Nanobody design against a Galerina marginata ricin B lectin domain

The target is a ricin B lectin domain-containing protein from Galerina marginata, possibly just one domain of it: MSLAPGIYLIRNRKTGFYIVPNNKTSSGDLVTTIKIGDQVPKEAKLTVSVDRTGVYTIESDSNLSVADSGKTDKNGKRYLEWQEGDYQWSIKAASTGLWNIKLVNDPKFAADNFTIGRNVILVENGDASETRWEFVSSG

The starting nanobody, numbered sequentially like the target and not by an antibody scheme, is: QVQLVESGGGLVQVGGSLRLSCVVSGSTLYDDKIGWYRQAPGKRREMVADIKSDDIITYAGSVKGRFTISRDNAKKTSYLQMNNVKPEDTGVYYCRLKRFIIYWGQGTQVTVSS

Here is the predicted structure of the unmutated complex.
């Protein structure tokens, strides 16, 4: 089972929070999650694209991609940034309606950091609920 | 079906210029991002320049001021004008068309000689 490309809201299973840039987001800014109320901001609508080999990208409407920063924060957590250009992801079904977002060649999974900072981090355990994401069609 | 064909690659001297072309068939440029990526041996494919359908253009920092991306929607063609080339510009240059499906061309080799 593969994720169809399209426009999605991306919501964490554990927290119920969404990956959302804001209108001031620039390259190098942290990828964070926020709670969305009754009105969905247009910035929450992310474009998920896929190539013929099954490799995905996730982009804001301002052409910034969800990317591994390659860096760790002061607490030792490797985190994600918004970046220019494509960044490649493996997106695989974890259970019905829930997906992992994983580095293509590395067993590191995007997880909502539900403690401090509300930033999305990379973790090695893909079974935890904070590594499970819902892709809610918004199109 | 969508096909992207790059051309214009070759050998160029440091400080010289080269113009790459990407012809798209089976789709239009109008609603999709068209861009140029490059890959040196043993390195990741990296963005060089990208045009969104509303003509917003993004360049990699390493090429700003030297390279210019453009498109001609009537000819279904994107161009990459490479000026003042440097040895680090050597690599295979790929055209990429993107909206929901990502399409790649076959690539064209650019080699900068000193």

All structures and binding outcomes here are computed predictions, with no experiment behind them.

The first variant makes two replacements in the binder's CDR3, Arg99Leu and Ile101Arg. Arg99 hydrogen-bonds through its backbone to the target's Ser49, and Ile101 grazes the target's Pro5 and Val50. Predicted binding is weaker, so the starting sequence remains the working design. Leu99 keeps the backbone bond and Arg101 lies more fully against the same two residues. A charge beside these nonpolar groups may be unfavorable, but the contacts give no clear cause.

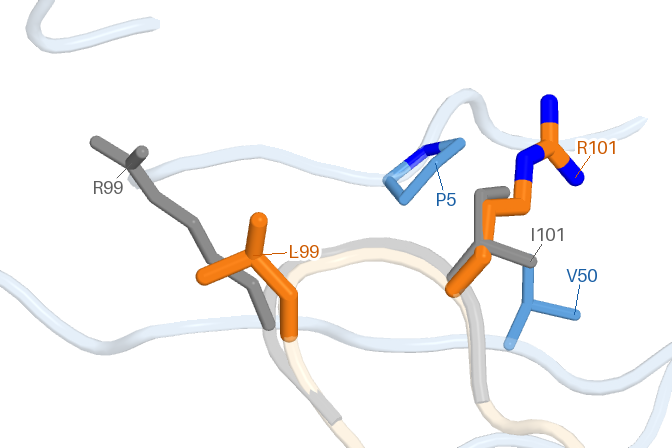
Ile101Arg and Arg99Leu with target Pro5 and Val50, showing old side chains in gray, new ones in orange and target residues in blue. Dashes in these pictures mark polar contacts in a single prediction; the discussion ignores those that don't recur across predictions.

Lys98Asn and Phe100Met also fall in CDR3. Lys98 forms salt bridges with the target's Glu59 and Asp86, hydrogen-bonds to Thr57 and touches Ser49. Phe100 covers the target's Pro5, Gly6, Ile7 and Thr47 and pairs backbone to backbone with Val50. The variant ranks far worse and is dropped. No reliable complex is predicted, and either the missing charge or the missing ring could be responsible.

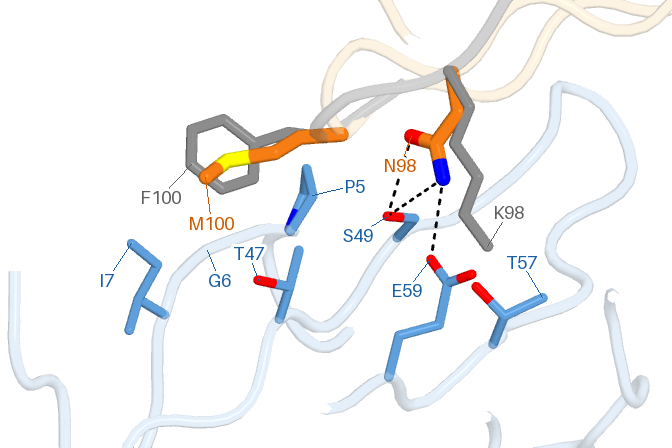
Phe100Met and Lys98Asn with target Pro5, Gly6, Ile7, Thr47, Ser49, Thr57 and Glu59.

Another variant combines Lys33Arg in CDR1 with Ile57Ala and Thr58Ser in CDR2. Lys33 forms a salt bridge with the target's Glu59 and hydrogen-bonds to Asn63, Ile57 has no lasting contact, and Thr58 rests against the target's Glu84. Predicted binding is essentially unchanged, and the working design stays. Arg33 keeps the salt bridge and touches Asn63 without the hydrogen bond. Ala57 and Ser58 make no stable contact, and the binder's Lys98 leaves Ser49. Retaining the charge probably helps the interface absorb these losses.

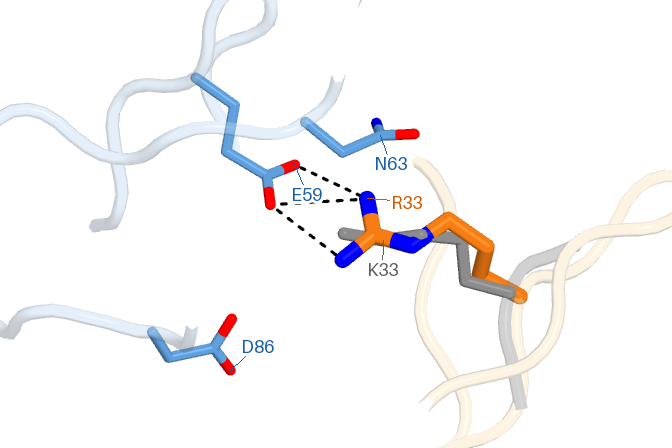
Lys33Arg with target Glu59, Asn63 and Asp86.

Arg96Tyr, Phe100Val and Ile101Leu alter CDR3 together. Arg96 forms a salt bridge with the target's Asp86, Phe100 covers the patch around Pro5, and Ile101 sits at its edge. This combination ranks far worse and is set aside, with no dependable pose to inspect. Tyrosine cannot supply the charge and valine has much less reach than phenylalanine, so more than one cause is plausible.

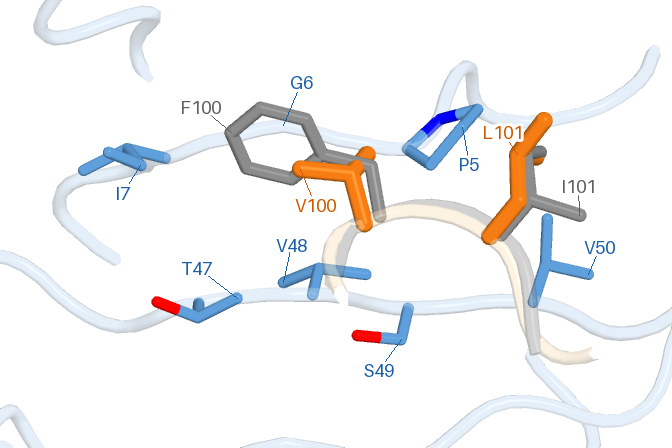
Phe100Val and Ile101Leu with target Pro5, Gly6, Ile7 and Thr47 through Val50.

Lys98Tyr, Arg99Lys and Phe100Asn replace the binder residues that respectively engage the target's Glu59 and Asp86, bond to Ser49, and cover the Pro5 patch. Predicted binding is much weaker, and none is kept. The binder finds no convincing placement. A small polar amide seems a poor match for that largely nonpolar patch, though the neighboring replacements may contribute.

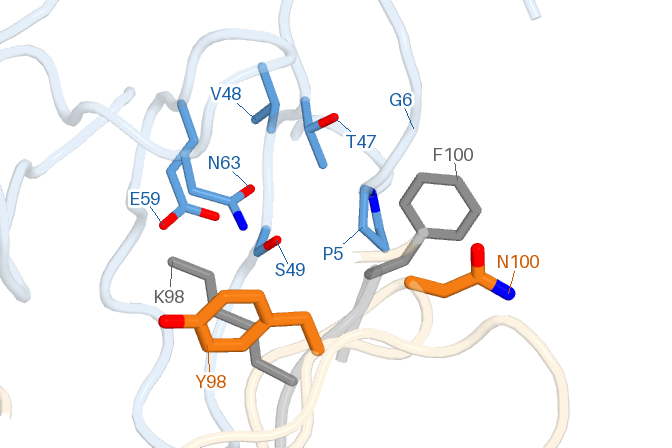
Phe100Asn and Lys98Tyr with target Pro5, Gly6, Thr47 through Ser49, Glu59 and Asn63.

Thr58Val changes the CDR2 residue beside the target's Glu84, while Phe100Leu removes the ring over Pro5, Gly6, Ile7 and Thr47. The variant ranks better and becomes the working design. Val58 still meets Glu84, and Leu100 keeps Pro5, Gly6 and the Val50 backbone pairing but loses Ile7 and Thr47. Elsewhere in the binder, Lys52 gains a salt bridge with Glu84, Lys33 loses its hydrogen bond to Asn63, and Lys98 leaves Ser49. The new bridge may outweigh the losses, but neither replacement can be credited alone.

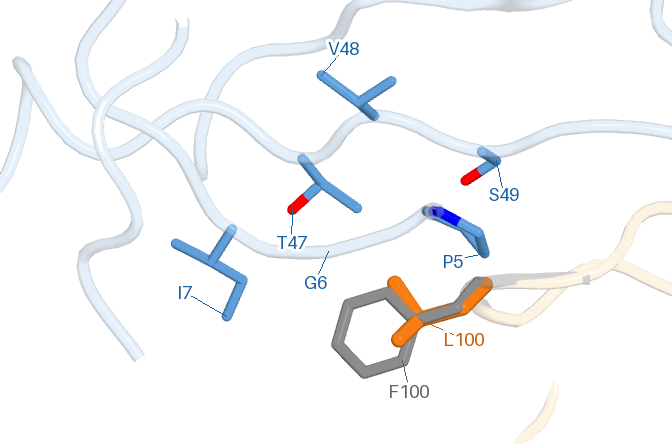
Phe100Leu with target Pro5, Gly6, Ile7 and Thr47 through Ser49.

The next variant joins Asp32Phe in CDR1 and Asp54Tyr in CDR2 with the reversal Leu100Phe. Neither aspartate has a stable target contact, while Leu100 touches the target's Pro5 and Gly6. Predicted binding is stronger, and all three enter the working design. Phe100 recovers Ile7 and Thr47, whereas Phe32 and Tyr54 stay clear of the target. Broader coverage by the ring is a plausible reason, though removing two negative charges could also help against a site bearing several acidic residues.

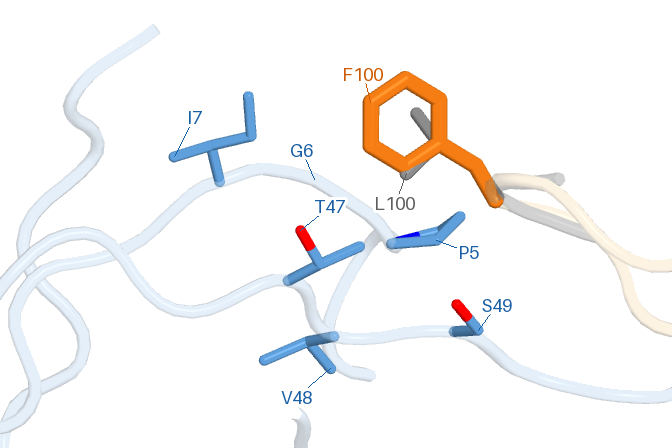
Leu100Phe with target Pro5, Gly6, Ile7 and Thr47 through Ser49.

Ser53Pro in CDR2 comes with Lys98Gly in CDR3. Ser53 hydrogen-bonds to the target's Asn63 through both backbone and side chain, and Lys98 bonds to Thr57 and bridges Glu59 and Asp86. The pair ranks better and is carried forward. Pro53 only brushes Asn63, and Gly98 has no lasting contact. However, the binder's Lys33 now reaches Asp86 as well as Glu59, and its framework Arg44 gains a hydrogen bond to Gln88. Arg99 trades its backbone bond to Ser49 for a hydrogen bond to Thr47. Glycine may make room for Lys33 to serve both acids, and proline may stiffen CDR2, but their effects are not separated.

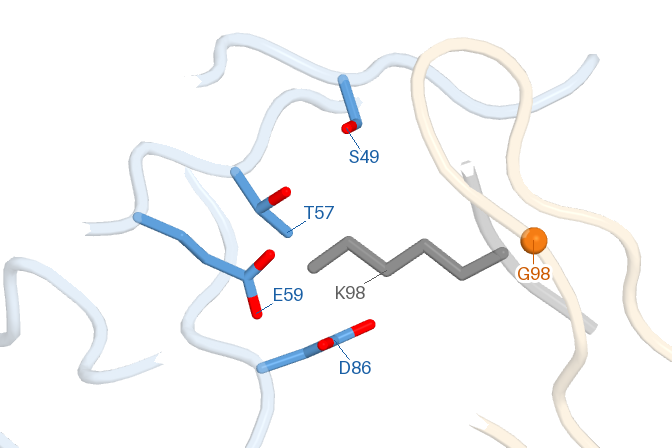
Lys98Gly with target Ser49, Thr57, Glu59 and Asp86.

Ile102Val and Tyr103Pro sit at the end of CDR3. Ile102 lies against the target's Ser49, Val50, Asp51 and Thr57 and pairs with the Val50 backbone, while Tyr103 just reaches the target's Arg52. The result ranks far worse, yields no trustworthy complex, and is discarded. Valine offers less packing surface, and proline, with its constrained backbone and no amide hydrogen, may distort the segment that pairs with the target.

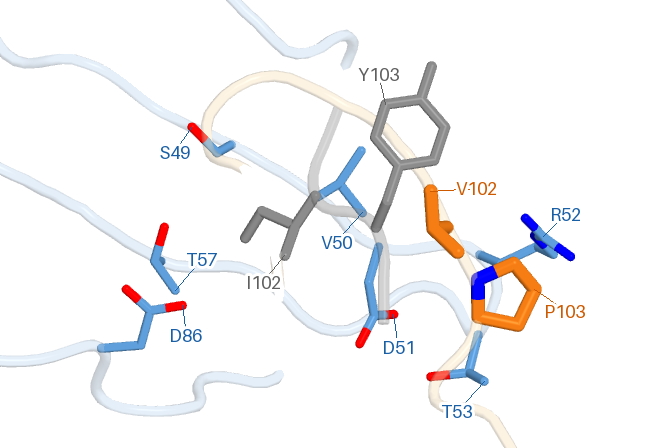
Ile102Val and Tyr103Pro, laid onto the earlier design's pose, with target Ser49 through Thr53, Thr57 and Asp86.

Lys52Asn and Arg99Gly each remove a positive charge from the binder. Lys52 bridges to the target's Glu84, bonds to the Ser62 backbone and touches Asn63, while Arg99 touches and hydrogen-bonds to Thr47. Predicted binding is much weaker, so the working design stands. Asn52 makes no stable contact, and Gly99 has only a backbone bond to Ser49. The binder's Tyr103 settles against the target's Arg52, but Lys33 loses Asp86, Phe100 loses its Ser49 bond and Ile102 loses Thr57. The two missing salt bridges probably account for part of the decline.

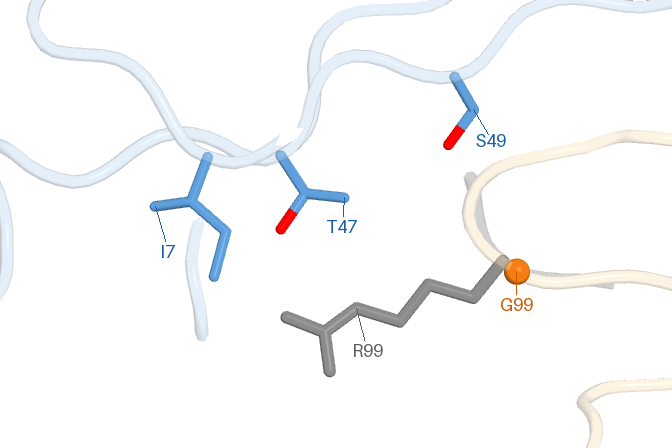
Arg99Gly with target Ile7, Thr47 and Ser49.

Lys33His and Phe100Gln replace the lysine bridging the target's Glu59 and Asp86 and the ring on the Pro5 patch. This variant ranks far worse and is not retained. Its placement is too uncertain to give contacts. Histidine is shorter and mostly neutral, and glutamine is polar, so both parts of the interface may suffer.

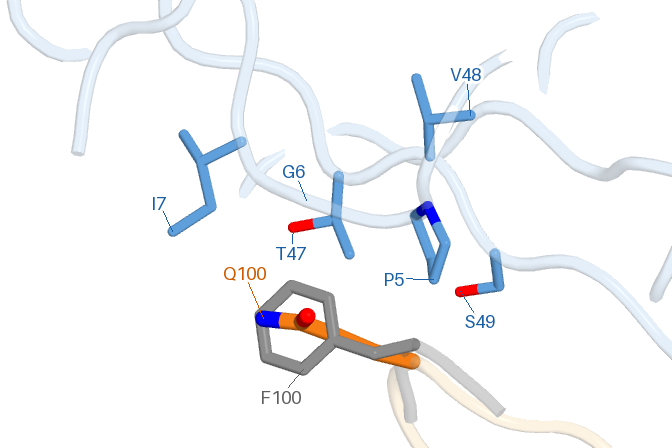
Phe100Gln with target Pro5, Gly6, Ile7 and Thr47 through Ser49.

Phe100Tyr, Ile102Glu and Tyr103Arg change the two binder residues that pair with the target's Val50, along with one that grazes its Arg52. Predicted binding is far weaker, no credible pose emerges, and the working design is unchanged. Glutamate would put a negative charge near the target's Asp51 in place of nonpolar packing, which is a likely liability. This leaves open whether tyrosine alone is tolerated at 100.

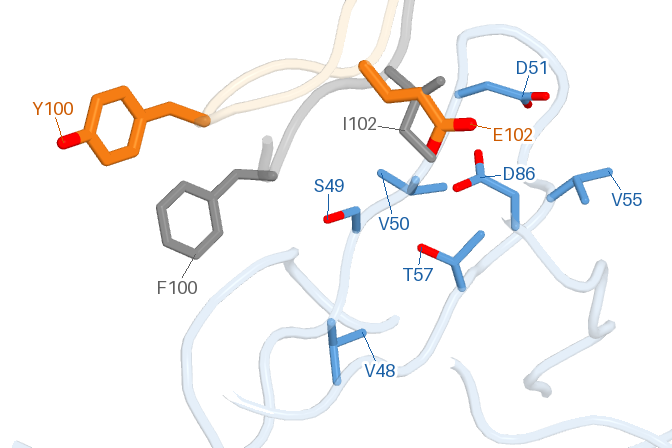
Phe100Tyr and Ile102Glu, laid onto the earlier design's pose, with target Val48 through Asp51, Val55, Thr57 and Asp86.

In the variant with Lys33Asn and Ile101Val, the original binder residues respectively bridge the target's Glu59 and Asp86 and lightly touch Pro5 and Val50. It ranks far worse and is dropped. Val101 keeps the light contacts, but Asn33 holds nothing. The binder's Tyr37, Arg44 and Lys52 lose hydrogen bonds to the Asp86 backbone, Gln88 and the Ser62 backbone, although Lys52 gains one to Asn63 and Arg99 one to Ser49. Losing the charge between the two acids seems the likeliest cause.

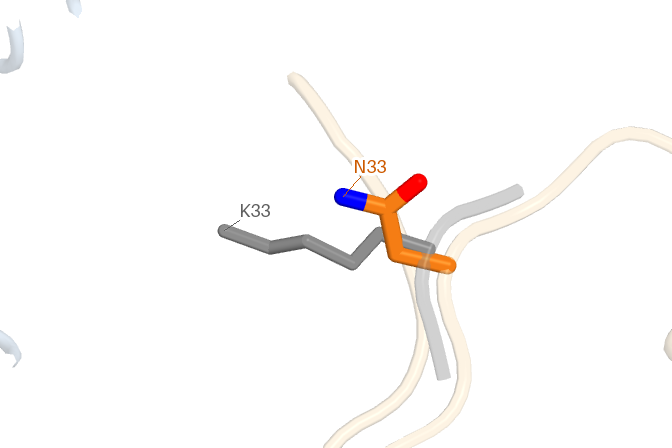
Lys33Asn, with the old binder laid onto the new pose and no target residue near enough to draw.

Lys33Arg is then paired with Ile101Thr, again replacing the bridge to the target's Glu59 and Asp86 and the light contact with Pro5 and Val50. Predicted binding is much weaker, and neither is adopted. Arg33 keeps both salt bridges, while Thr101 brushes only Val50. The binder's Lys52 shifts its bond from the Ser62 backbone to that of Asn63, Arg99 packs less against Thr47, and Ile102 loses Thr57. These shifts hardly explain so large a drop. Arginine was tolerated at 33 earlier, so either it fits less well beside Gly98 or the polar threonine is costly.

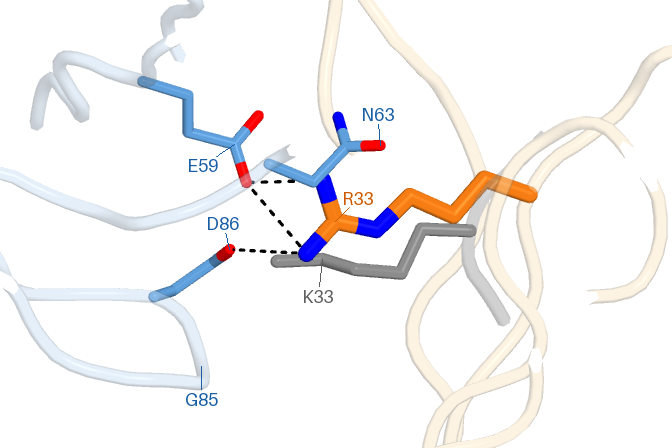
Lys33Arg with target Glu59, Asn63, Gly85 and Asp86.

Arg99Gly and Phe100Met replace two CDR3 neighbors that both touch the target's Thr47, with Phe100 also covering Pro5, Gly6 and Ile7. The variant ranks worse and is not kept. Gly99 takes over the backbone bond to Ser49 from position 100, and Met100 retains Pro5, Gly6, Ile7 and the Val50 pairing. Neither reaches Thr47, which may explain the decline.

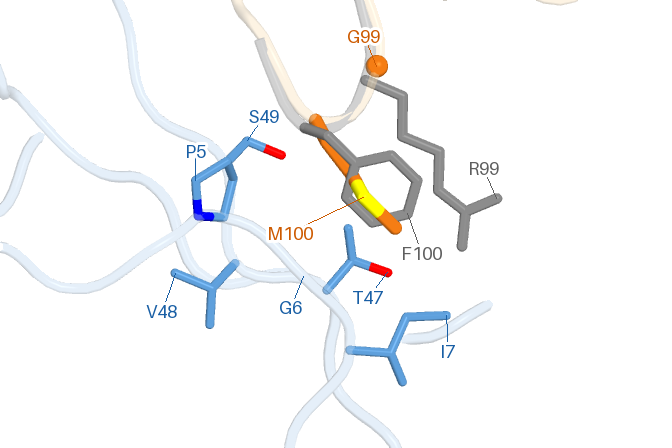
Phe100Met and Arg99Gly with target Pro5, Gly6, Ile7 and Thr47 through Ser49.

The best design carries Asp32Phe, Ser53Pro, Asp54Tyr, Thr58Val and Lys98Gly, and ranks far better than the start, with a confidently predicted interface. Its sequence is: QVQLVESGGGLVQVGGSLRLSCVVSGSTLYDFKIGWYRQAPGKRREMVADIKPYDIIVYAGSVKGRFTISRDNAKKTSYLQMNNVKPEDTGVYYCRLGRFIIYWGQGTQVTVSS

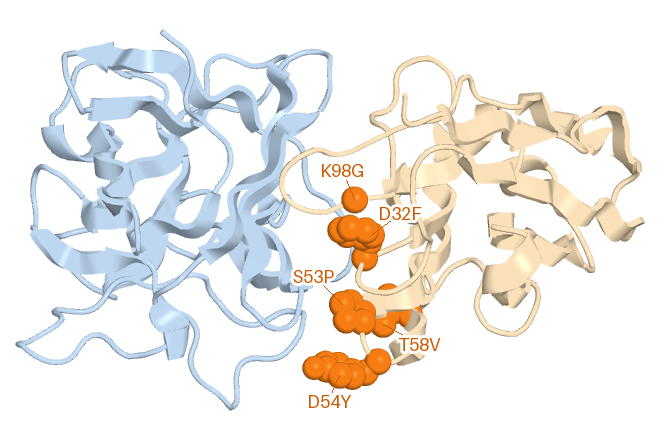
The whole final complex, with the target pale blue, the binder pale orange and side chains that differ from the start as orange spheres.

Against this target, the predictions favor a CDR3 that pairs with the Val50 backbone and places nonpolar side chains at binder positions 100 and 102. Phenylalanine at 100 covers the target's Pro5, Gly6, Ile7 and Thr47, although leucine is tolerated. Ile102 packs along the target's Ser49 to Asp51, and Arg99 holds Thr47. Ile101 makes little contact, yet every variant replacing it ranks worse.

The predictions also favor positive charges facing the target's acids: Lys33 for Glu59 and Asp86, Lys52 for Glu84, and Arg96 for Asp86. Position 98 needs no charge when it is glycine and Lys33 reaches both acids. The binder's Tyr37, Arg44, Met47 and Val58 support the target's Glu84 to Gln88 loop, and Trp104 meets Asp51. The replacements to avoid appear to be neutral residues at 33, 52 or 96, small or polar ones at 100, an acid at 102 and proline at 103, though each was tested only alongside other changes.